Side-chain substitutions in an antibody Fv against a DUF6906 domain-containing protein

This site on a DUF6906 domain-containing protein mixes nonpolar strand residues with lysines, arginines and carboxylates. A binder has to cover the greasy surface without stripping water from charges that it cannot pair. All structures and binding effects described here are computed, and none is measured.

Target sequence: MLYHKRREKERRQIMRRGKKPTRKQKIRLGQAGLAPENWLVVKQKANGELIILNKYHDTIRVIPPLAG

Starting Fv: VH: QVQLVQSGAEVKKPGASVKVSCKAFGYTLTNSNIHWVRQAPGQGLEWVGWILYLLGYTRYAQKFQGRVTMTRDTSISTAYMELSRLRSDDTAVYYCARELLYVGKPEISWGQGTMVTVSS VL: DIQMTQSPSSVSASVGDRVTIACQASQYIDNKLNWYQQRPGKAPQLLIYAASNLASGVPSRFSGSGSGTDFTLTINSLQPEDFATYYCQQDLLSIWTFGGGTKLEIK

The predicted pose of the binder on its target:
Amino acid sequence: MLYHKRREKERRQIMRRGKKPTRKQKIRLGQAGLAPENWLVVKQKANGELIILNKYHDTIRVIPPLAG
Amino acid sequence: QVQLVQSGAEVKKPGASVKVSCKAFGYTLTNSNIHWVRQAPGQGLEWVGWILYLLGYTRYAQKFQGRVTMTRDTSISTAYMELSRLRSDDTAVYYCARELLYVGKPEISWGQGTMVTVSS
Amino acid sequence: DIQMTQSPSSVSASVGDRVTIACQASQYIDNKLNWYQQRPGKAPQLLIYAASNLASGVPSRFSGSGSGTDFTLTINSLQPEDFATYYCQQDLLSIWTFGGGTKLEIK
């Protein structure tokens, strides 16, 4: 019980750092085999990499830049 | 070849602090979580927390909240763990572990460990 | 907090034997269970991820199974290099919790 309450507070803090994916970012998520509705974008790096956060599991992942 | 090299062994008195470093050679840490895991002599592995190397976000095990601080210096490819108000049961080997965050097959690389001895 | 319980705490076996190690989570963790091998004086190494997938370079004599709360690591035809300590580890919600370990000793 307390573990889940603490996780929910930490989730809320992390989710404030991410934004809903743009249309272009949703396409990139789909190309990486991910469901775009399950992810927030924390940052898009200058080299095009996306730092993403899972909305339900708090997992952080990186999508590499689009292949040419 | 991925290589993580940690700072040398430390001997501390109770109440002091220790700061352990973990430096990457042969690659950048930019797309990584850096975990810290400790192991008391003859005992099992205990997770301390992680830092998201690029952005500096941290997560700490509840047991260490308030006593641990994880930082990094991106200019020298180095992560740090500082543990304060040391007590004898903090005596352990402290490992850093790099978790590559790209979507796909996981990659985890470990440092050699740093022995921290806290003697009263 | 999620607790991870391993059994047995130690096992003696001979080269060529089949060994099974169990790991139980205190709550549902889906397939978010990894196995690590640690040789004496060395850092741990990832062996199995997502309950059943072999990490790079891991021999096929290792296998993992299970989901939910009950997980098993199996080593078929033990080799001399397999005598080590094995840890299960959950990584649900980007938090790592290790089991207490299973020491595999030569008989």
């Amino acid at each position: 019980m307390l573990y889940h309450k603490r996780r929910e507070k930490e989730r809320r803090q992390i989710m404030r750092r991410g934004k809903k994916p743009t249309r272009k970012q949703k396409i990139r998520l789909g190309q990486a085999g991910l469901a775009p509705e399950n992810w927030l974008v924390v940052k898009q790096k200058a080299n095009g990499e996306l730092i993403i956060l899972n909305k339900y599991h708090d997992t952080i992942r990186v999508i590499p830049p689009l292949a040419g | 070849q991925v290589q993580l090299v940690q700072s040398g062994a430390e001997v501390k008195k109770p109440g002091a602090s220790v700061k352990v470093s973990c430096k990457a050679f042969g690659y950048t840490l930019t797309n990584s979580n850096i975990h810290w895991v400790r192991q008391a002599p003859g005992q099992g592995l205990e997770w301390v927390g992680w830092i998201l190397y690029l952005l500096g976000y941290t997560r700490y095990a509840q047991k260490f909240q308030g006593r641990v601080t994880m930082t990094r210096d991106t200019s020298i490819s180095t992560a740090y763990m500082e543990l304060s108000r040391l007590r004898s049961d903090d005596t352990a080997v402290y490992y850093c572990a790099r978790e590559l965050l790209y979507v796909g097959k996981p990659e985890i690389s470990w440092g050699q460990g740093t022995m921290v001895t806290v003697s009263s | 907090d999620i607790q991870m319980t391993q059994s047995p705490s130690s096992v003696s076996a001979s080269v060529g034997d089949r060994v099974t190690i169990a790991c139980q989570a205190s709550q549902y963790i889906d397939n978010k269970l990894n196995w690590y091998q640690q040789r004496p004086g060395k850092a741990p190494q990832l062996l199995i991820y997502a309950a059943s997938n072999l990490a790079s370079g891991v021999p096929s004599r290792f296998s993992g199974s299970g989901s939910g709360t009950d997980f098993t690591l199996t080593i078929n035809s033990l080799q001399p290099e397999d005598f080590a300590t094995y840890y299960c580890q959950q990584d649900l919600l980007s938090i790592w919790t290790f089991g207490g370990g299973t020491k595999l000793e030569i008989k």

Numbering is sequential along each chain, and binder residues are marked heavy or light. Initially, heavy Leu101 and Val103 form backbone hydrogen bonds with target Val62, while heavy Asn31 and Tyr102 hydrogen-bond to target Glu49. Each variant is built on and compared with the template, the best design so far.

The binder carrying heavy Tyr57Leu and Val103Ile roughly matches the template in predicted binding. Heavy Ile103 keeps valine's contact with target Arg61 and its backbone bond to Val62. Heavy Leu57 only grazes target Arg17, where tyrosine rested, and heavy Arg59 gains a salt bridge to target Asp58. Neither substitution is kept.

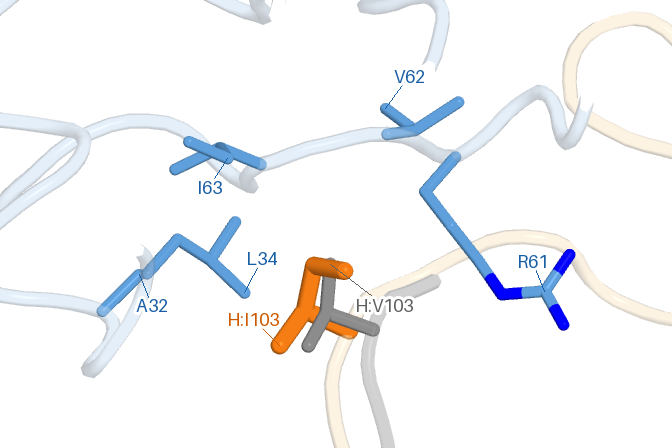
Heavy Val103Ile near target Arg61, Val62 and Ile63, with the old side chain gray, the new one orange and target residues blue. The close-ups each come from a single predicted structure, whose polar contacts are dashed; a bond that most other predictions lack is treated as absent in the text.

The heavy Asn33Leu and Leu54Asp variant is predicted to enhance affinity greatly. Where leucine merely lay against target Lys45, heavy Asp54 forms a salt bridge, still touching target Ile51. Heavy Leu33 brushes target Ile60, whereas asparagine had no steady contact. Heavy Trp50 replaces heavy Leu52 against that isoleucine, heavy Leu55 reaches target Lys43, and heavy Arg59 trades target Glu10 for Asp58, escaping the like charge of target Arg7. Better charge pairing plausibly contributes, though neither substitution is isolated. Both enter the template.

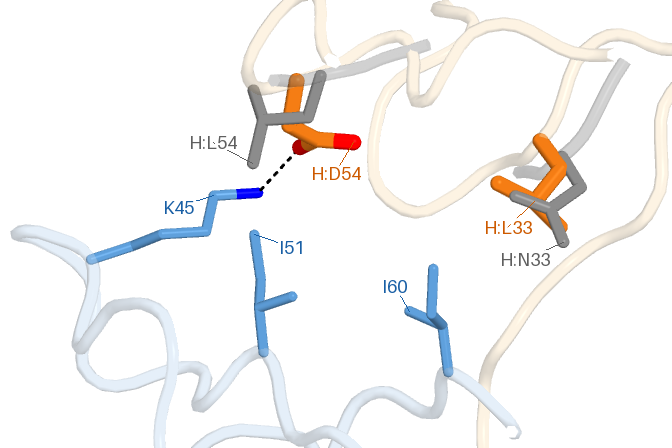
Heavy Leu54Asp and Asn33Leu with target Lys45, Ile51 and Ile60.

With heavy Trp50Val and light Gln27Val, the binder's hold is expected to loosen sharply. Heavy Val50 loses tryptophan's contact with target Ile60, while light Val27, at a previously unengaged position, skims target His4. New contacts elsewhere apparently cannot replace the large ring.

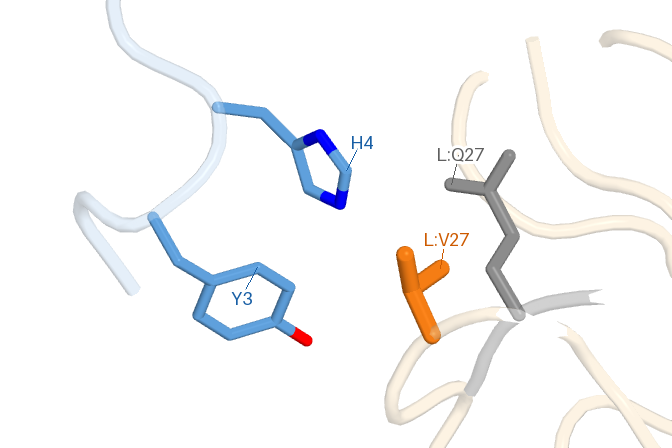
Light Gln27Val with target Tyr3 and His4.

For predicted binding, heavy Pro106Val with light Trp96Arg is beneficial, and both are carried forward. Neither position steadily touches the target before or after. Heavy Leu52 regains target Ile60 and heavy Leu55 leaves target Lys43, but these contacts do not clearly explain the gain.

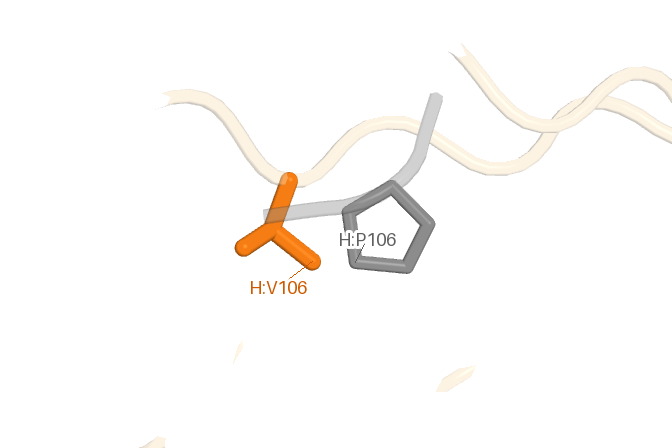
Heavy Pro106Val, with no target residue close enough to draw.

The binder carrying heavy Leu55Ser and Leu101Tyr falls far below the template in predicted binding and cannot be placed reliably. In the template, heavy Leu55 touches target Ile51, and heavy Leu101 nestles against target Ile60, Arg61 and Val62. Serine may provide too little nonpolar surface, or tyrosine too much bulk.

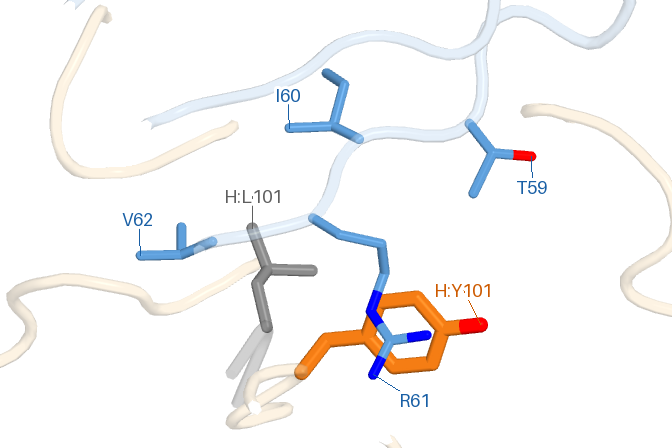
Heavy Leu101Tyr, laid onto the earlier design's pose, with target Ile60, Arg61 and Val62.

The heavy Arg59Ser and Tyr102Asp variant greatly reduces computed affinity, leaving its placement uncertain. Heavy Arg59 has no steady contact in this template, but heavy Tyr102 hydrogen-bonds to target Glu49 and covers Val62 and Pro64. Aspartate removes the ring and could repel that glutamate.

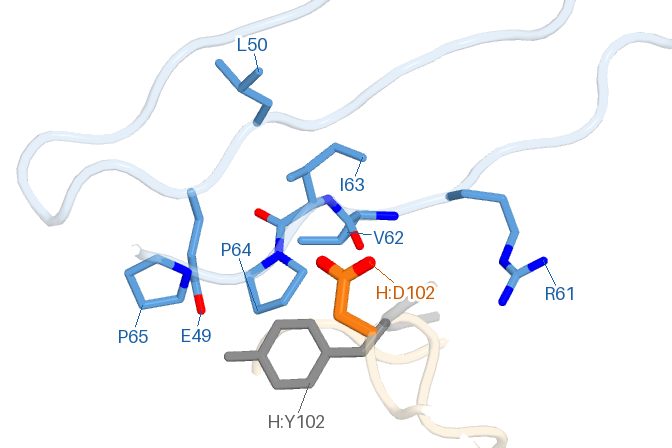
Heavy Tyr102Asp, laid onto the earlier design's pose, with target Glu49, Val62 and Pro64.

Given heavy Leu55Asp and Tyr102Trp, the modelled hold loosens. Heavy Asp55 exchanges nonpolar contact with target Ile51 for a salt bridge to Arg17. Heavy Trp102 still covers target Val62 and Pro64 but loses the hydrogen bond to Glu49. The new bridge and added contacts from light Ser94 seem insufficient compensation.

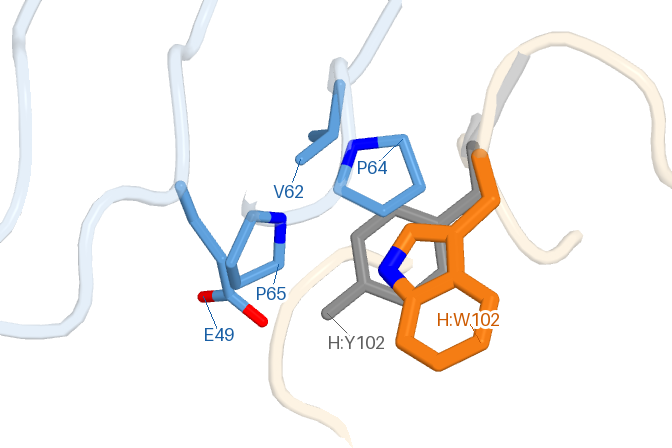
Heavy Tyr102Trp with target Glu49, Val62 and Pro64.

Heavy Tyr57Leu with Leu101Tyr is very harmful to predicted binding, and no dependable complex emerges. Replacing heavy Tyr57, which rests on target Arg17, is tolerated in the first variant. Suspicion therefore falls on heavy Tyr101, whose ring may disturb the backbone pairing with target Val62.

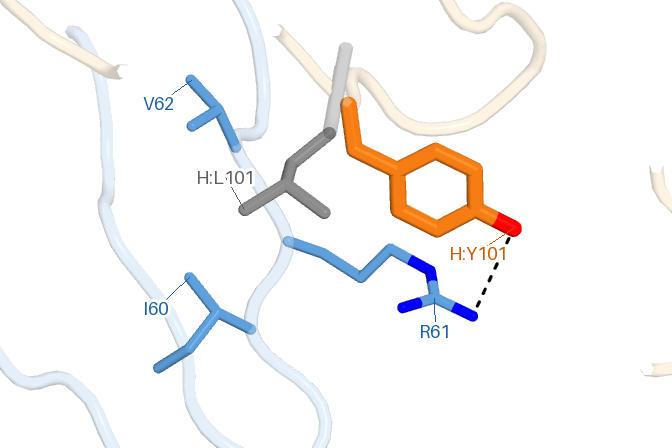
Heavy Leu101Tyr with target Ile60, Arg61 and Val62.

The binder carrying heavy Leu55Tyr and light Leu92Thr is predicted to underperform the template by a wide margin. Heavy Tyr55 keeps target Ile51 and adds Lys43, but heavy Asp54 loses its contact with that isoleucine, perhaps through crowding. Light Thr92 retains leucine's faint touch on target His57 but not on Thr59.

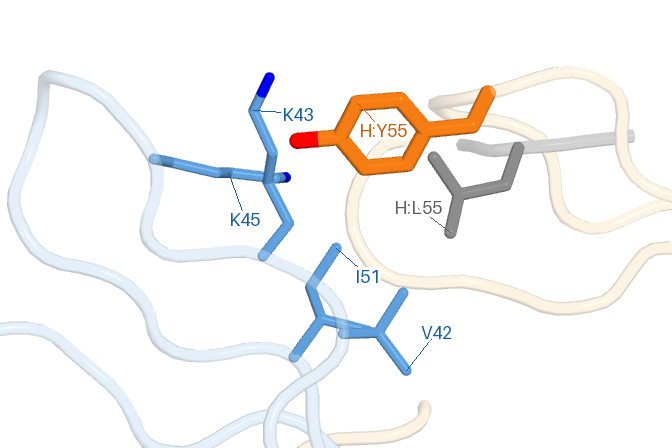
Heavy Leu55Tyr with target Lys43, Lys45 and Ile51.

The heavy Leu101Trp and light Leu93Thr variant strongly reduces predicted affinity, and its bound geometry is unresolved. Light Leu93 only grazes target His57 in the template, so the likelier cause is a bulky indole where heavy Leu101 fits against target Ile60 through Val62.

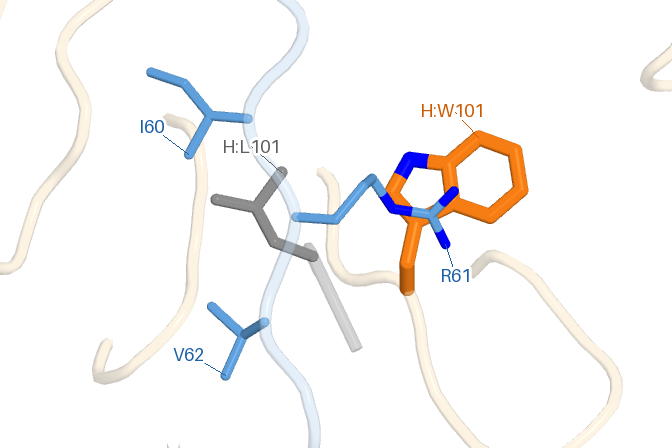
Heavy Leu101Trp, laid onto the earlier design's pose, with target Ile60, Arg61 and Val62.

With heavy Asp54Leu and light Lys32Gln, the hold is expected to weaken greatly. Heavy Leu54 touches target Lys45 and Ile51 but cannot form aspartate's salt bridge, and heavy Leu55 loses target Ile51. Light position 32 has no steady contact either way, which points toward the missing charge pair.

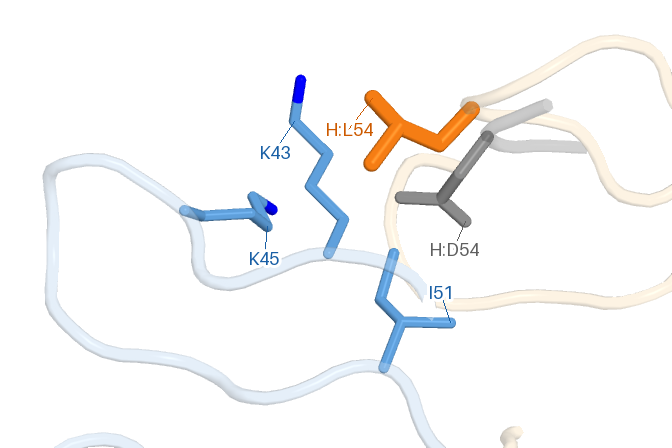
Heavy Asp54Leu with target Lys43, Lys45 and Ile51.

For computed binding, heavy Leu52Trp with Thr58Arg is very damaging. Heavy Trp52 keeps target Ile60 and extends onto Ile51, which heavy Asp54 and Leu55 both lose. Heavy position 58 remains unengaged. The larger ring appears to gain its contact at its neighbors' expense.

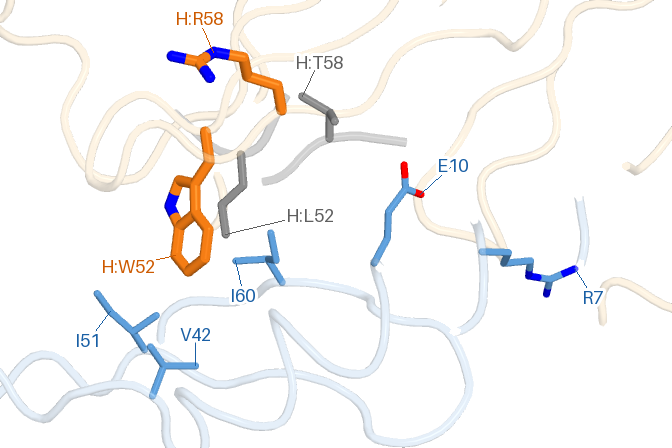
Heavy Leu52Trp and Thr58Arg with target Arg7, Glu10, Ile51 and Ile60.

The binder carrying heavy Tyr57Pro and light Leu93Ile outperforms the template in predicted binding. Proline gives up tyrosine's contact with target Arg17. Light Ile93 settles against target His57, which leucine only brushed, and light Ser94 gains a backbone hydrogen bond to that histidine. Isoleucine's branching may seat the light loop better, or proline may stiffen the heavy one. Both join the template.

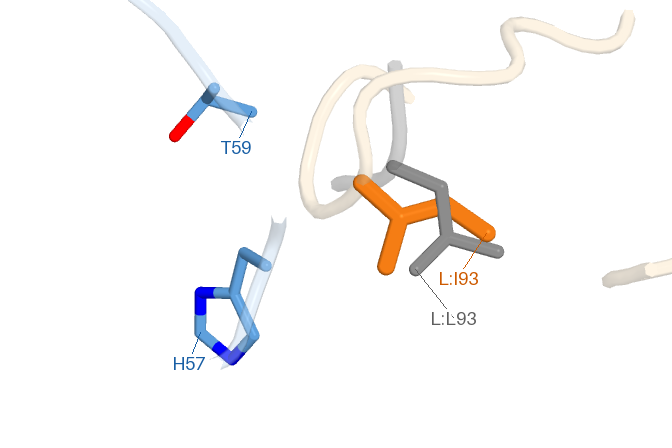
Light Leu93Ile with target His57 and Thr59.

The heavy Gly56Leu and light Ser94Asn variant lowers modelled affinity steeply. Light Asn94 still bonds to the backbone of target Asp58 but loses serine's bonds to that side chain and to the target His57 backbone. Heavy position 56 makes no steady contact either way, though replacing glycine could strain its loop. Heavy Leu101 and Tyr102 also lose their hydrogen bonds to target Arg61.

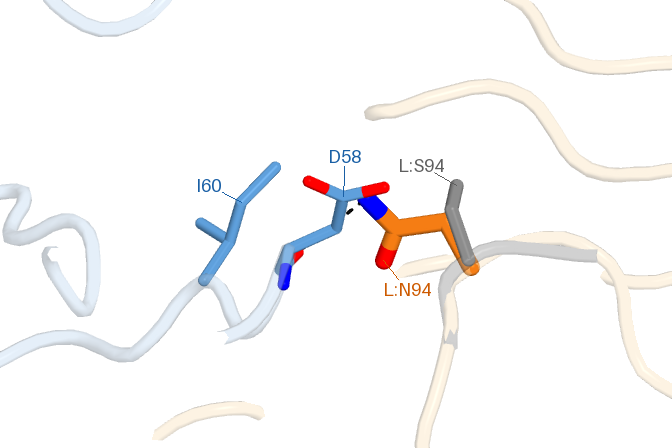
Light Ser94Asn with target Asp58 and Ile60, the old binder laid onto the new pose.

Given heavy Leu101Val and Gly104Glu, the predicted hold loosens greatly. The shorter heavy Val101 preserves the backbone bonds but no longer rests against target Val62. Heavy Glu104, like glycine, only skims target Arg61, and it also brushes Ala32. Lost nonpolar contact and a charge without a salt bridge may both cost.

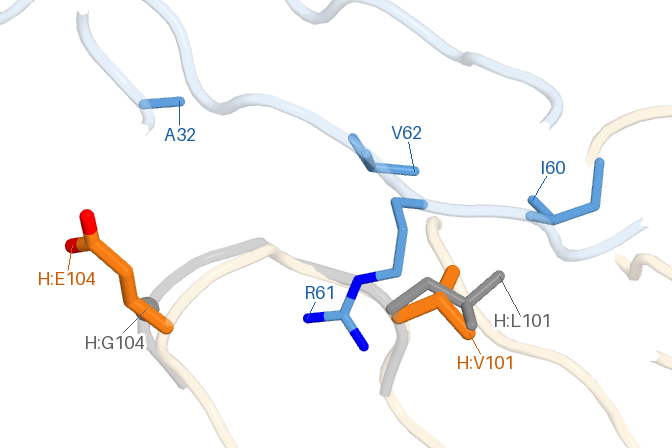
Heavy Leu101Val and Gly104Glu with target Ala32, Ile60, Arg61 and Val62.

Heavy Thr30Gln with Asp54Leu is harmful to predicted binding. Heavy position 30 stays in marginal contact with target Lys45. Heavy Leu54 lies against that lysine, losing both the salt bridge and the contact with target Ile51, which again suggests a preference for aspartate.

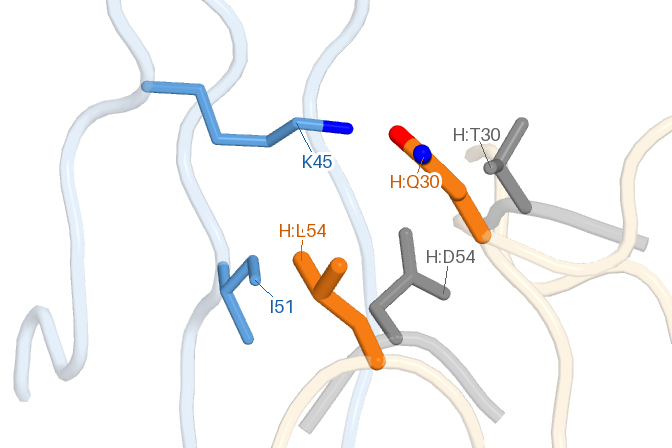
Heavy Asp54Leu and Thr30Gln with target Lys45 and Ile51.

The binder carrying heavy Leu101Tyr and Tyr102His trails far behind the template in computed binding, with no trustworthy placement. Tyrosine may crowd leucine's seat along target Ile60 through Val62, while the shorter histidine may fail to reach target Glu49.

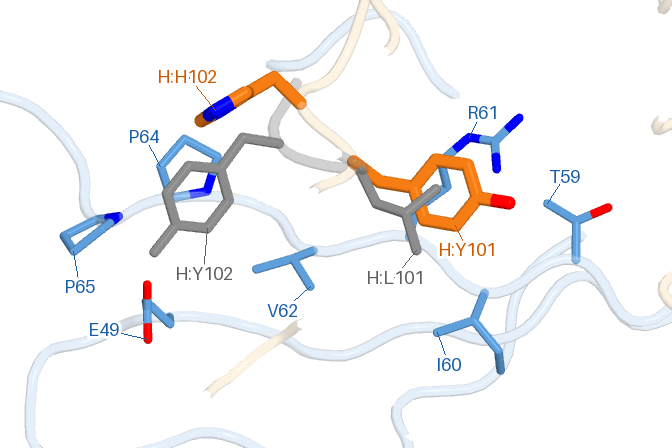
Heavy Leu101Tyr and Tyr102His with target Glu49, Ile60, Val62 and Pro64.

The best design carries heavy Asn33Leu, Leu54Asp, Tyr57Pro and Pro106Val with light Leu93Ile and Trp96Arg. It is predicted to bind far better than the start, and its interface is modelled with confidence.

Final Fv: VH: QVQLVQSGAEVKKPGASVKVSCKAFGYTLTNSLIHWVRQAPGQGLEWVGWILYDLGPTRYAQKFQGRVTMTRDTSISTAYMELSRLRSDDTAVYYCARELLYVGKVEISWGQGTMVTVSS VL: DIQMTQSPSSVSASVGDRVTIACQASQYIDNKLNWYQQRPGKAPQLLIYAASNLASGVPSRFSGSGSGTDFTLTINSLQPEDFATYYCQQDLISIRTFGGGTKLEIK

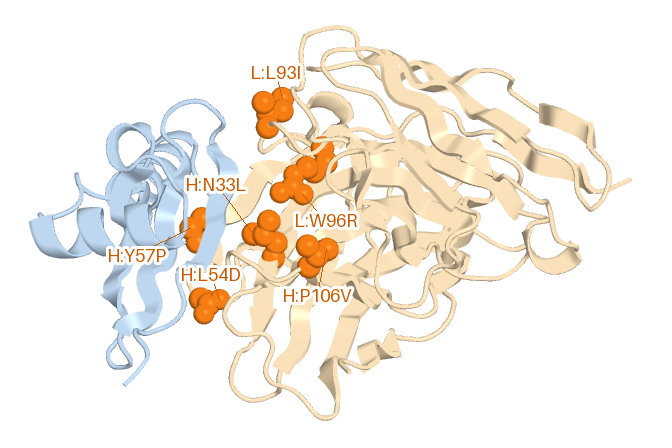
The whole final complex, target pale blue and binder pale orange, with side chains that differ from the start as orange spheres.

The predictions favor a binder that pairs its backbone with target Val62 through heavy positions 101 and 103. Leucine suits heavy 101, valine or apparently isoleucine suits heavy 103, and tyrosine at heavy 102 both covers target Pro64 and joins heavy Asn31 in bonding to target Glu49. They also favor aspartate at heavy 54 opposite target Lys45, with heavy Trp50, Leu52 and Leu55 covering the nonpolar patch at target Ile51 and Ile60. Light Ile93 fits target His57, and the small, polar light Ser94 shares target Asp58 with heavy Arg59.

Because the substitutions come in pairs, preferences at single positions remain inferences. With that limit, the predictions argue against aromatics or valine at heavy 101, replacing the tyrosine at heavy 102, shrinking heavy 50, enlarging heavy 52 or 55, and removing the charge at heavy 54. They also favor keeping serine at light 94 and the glycines at heavy 56 and 104.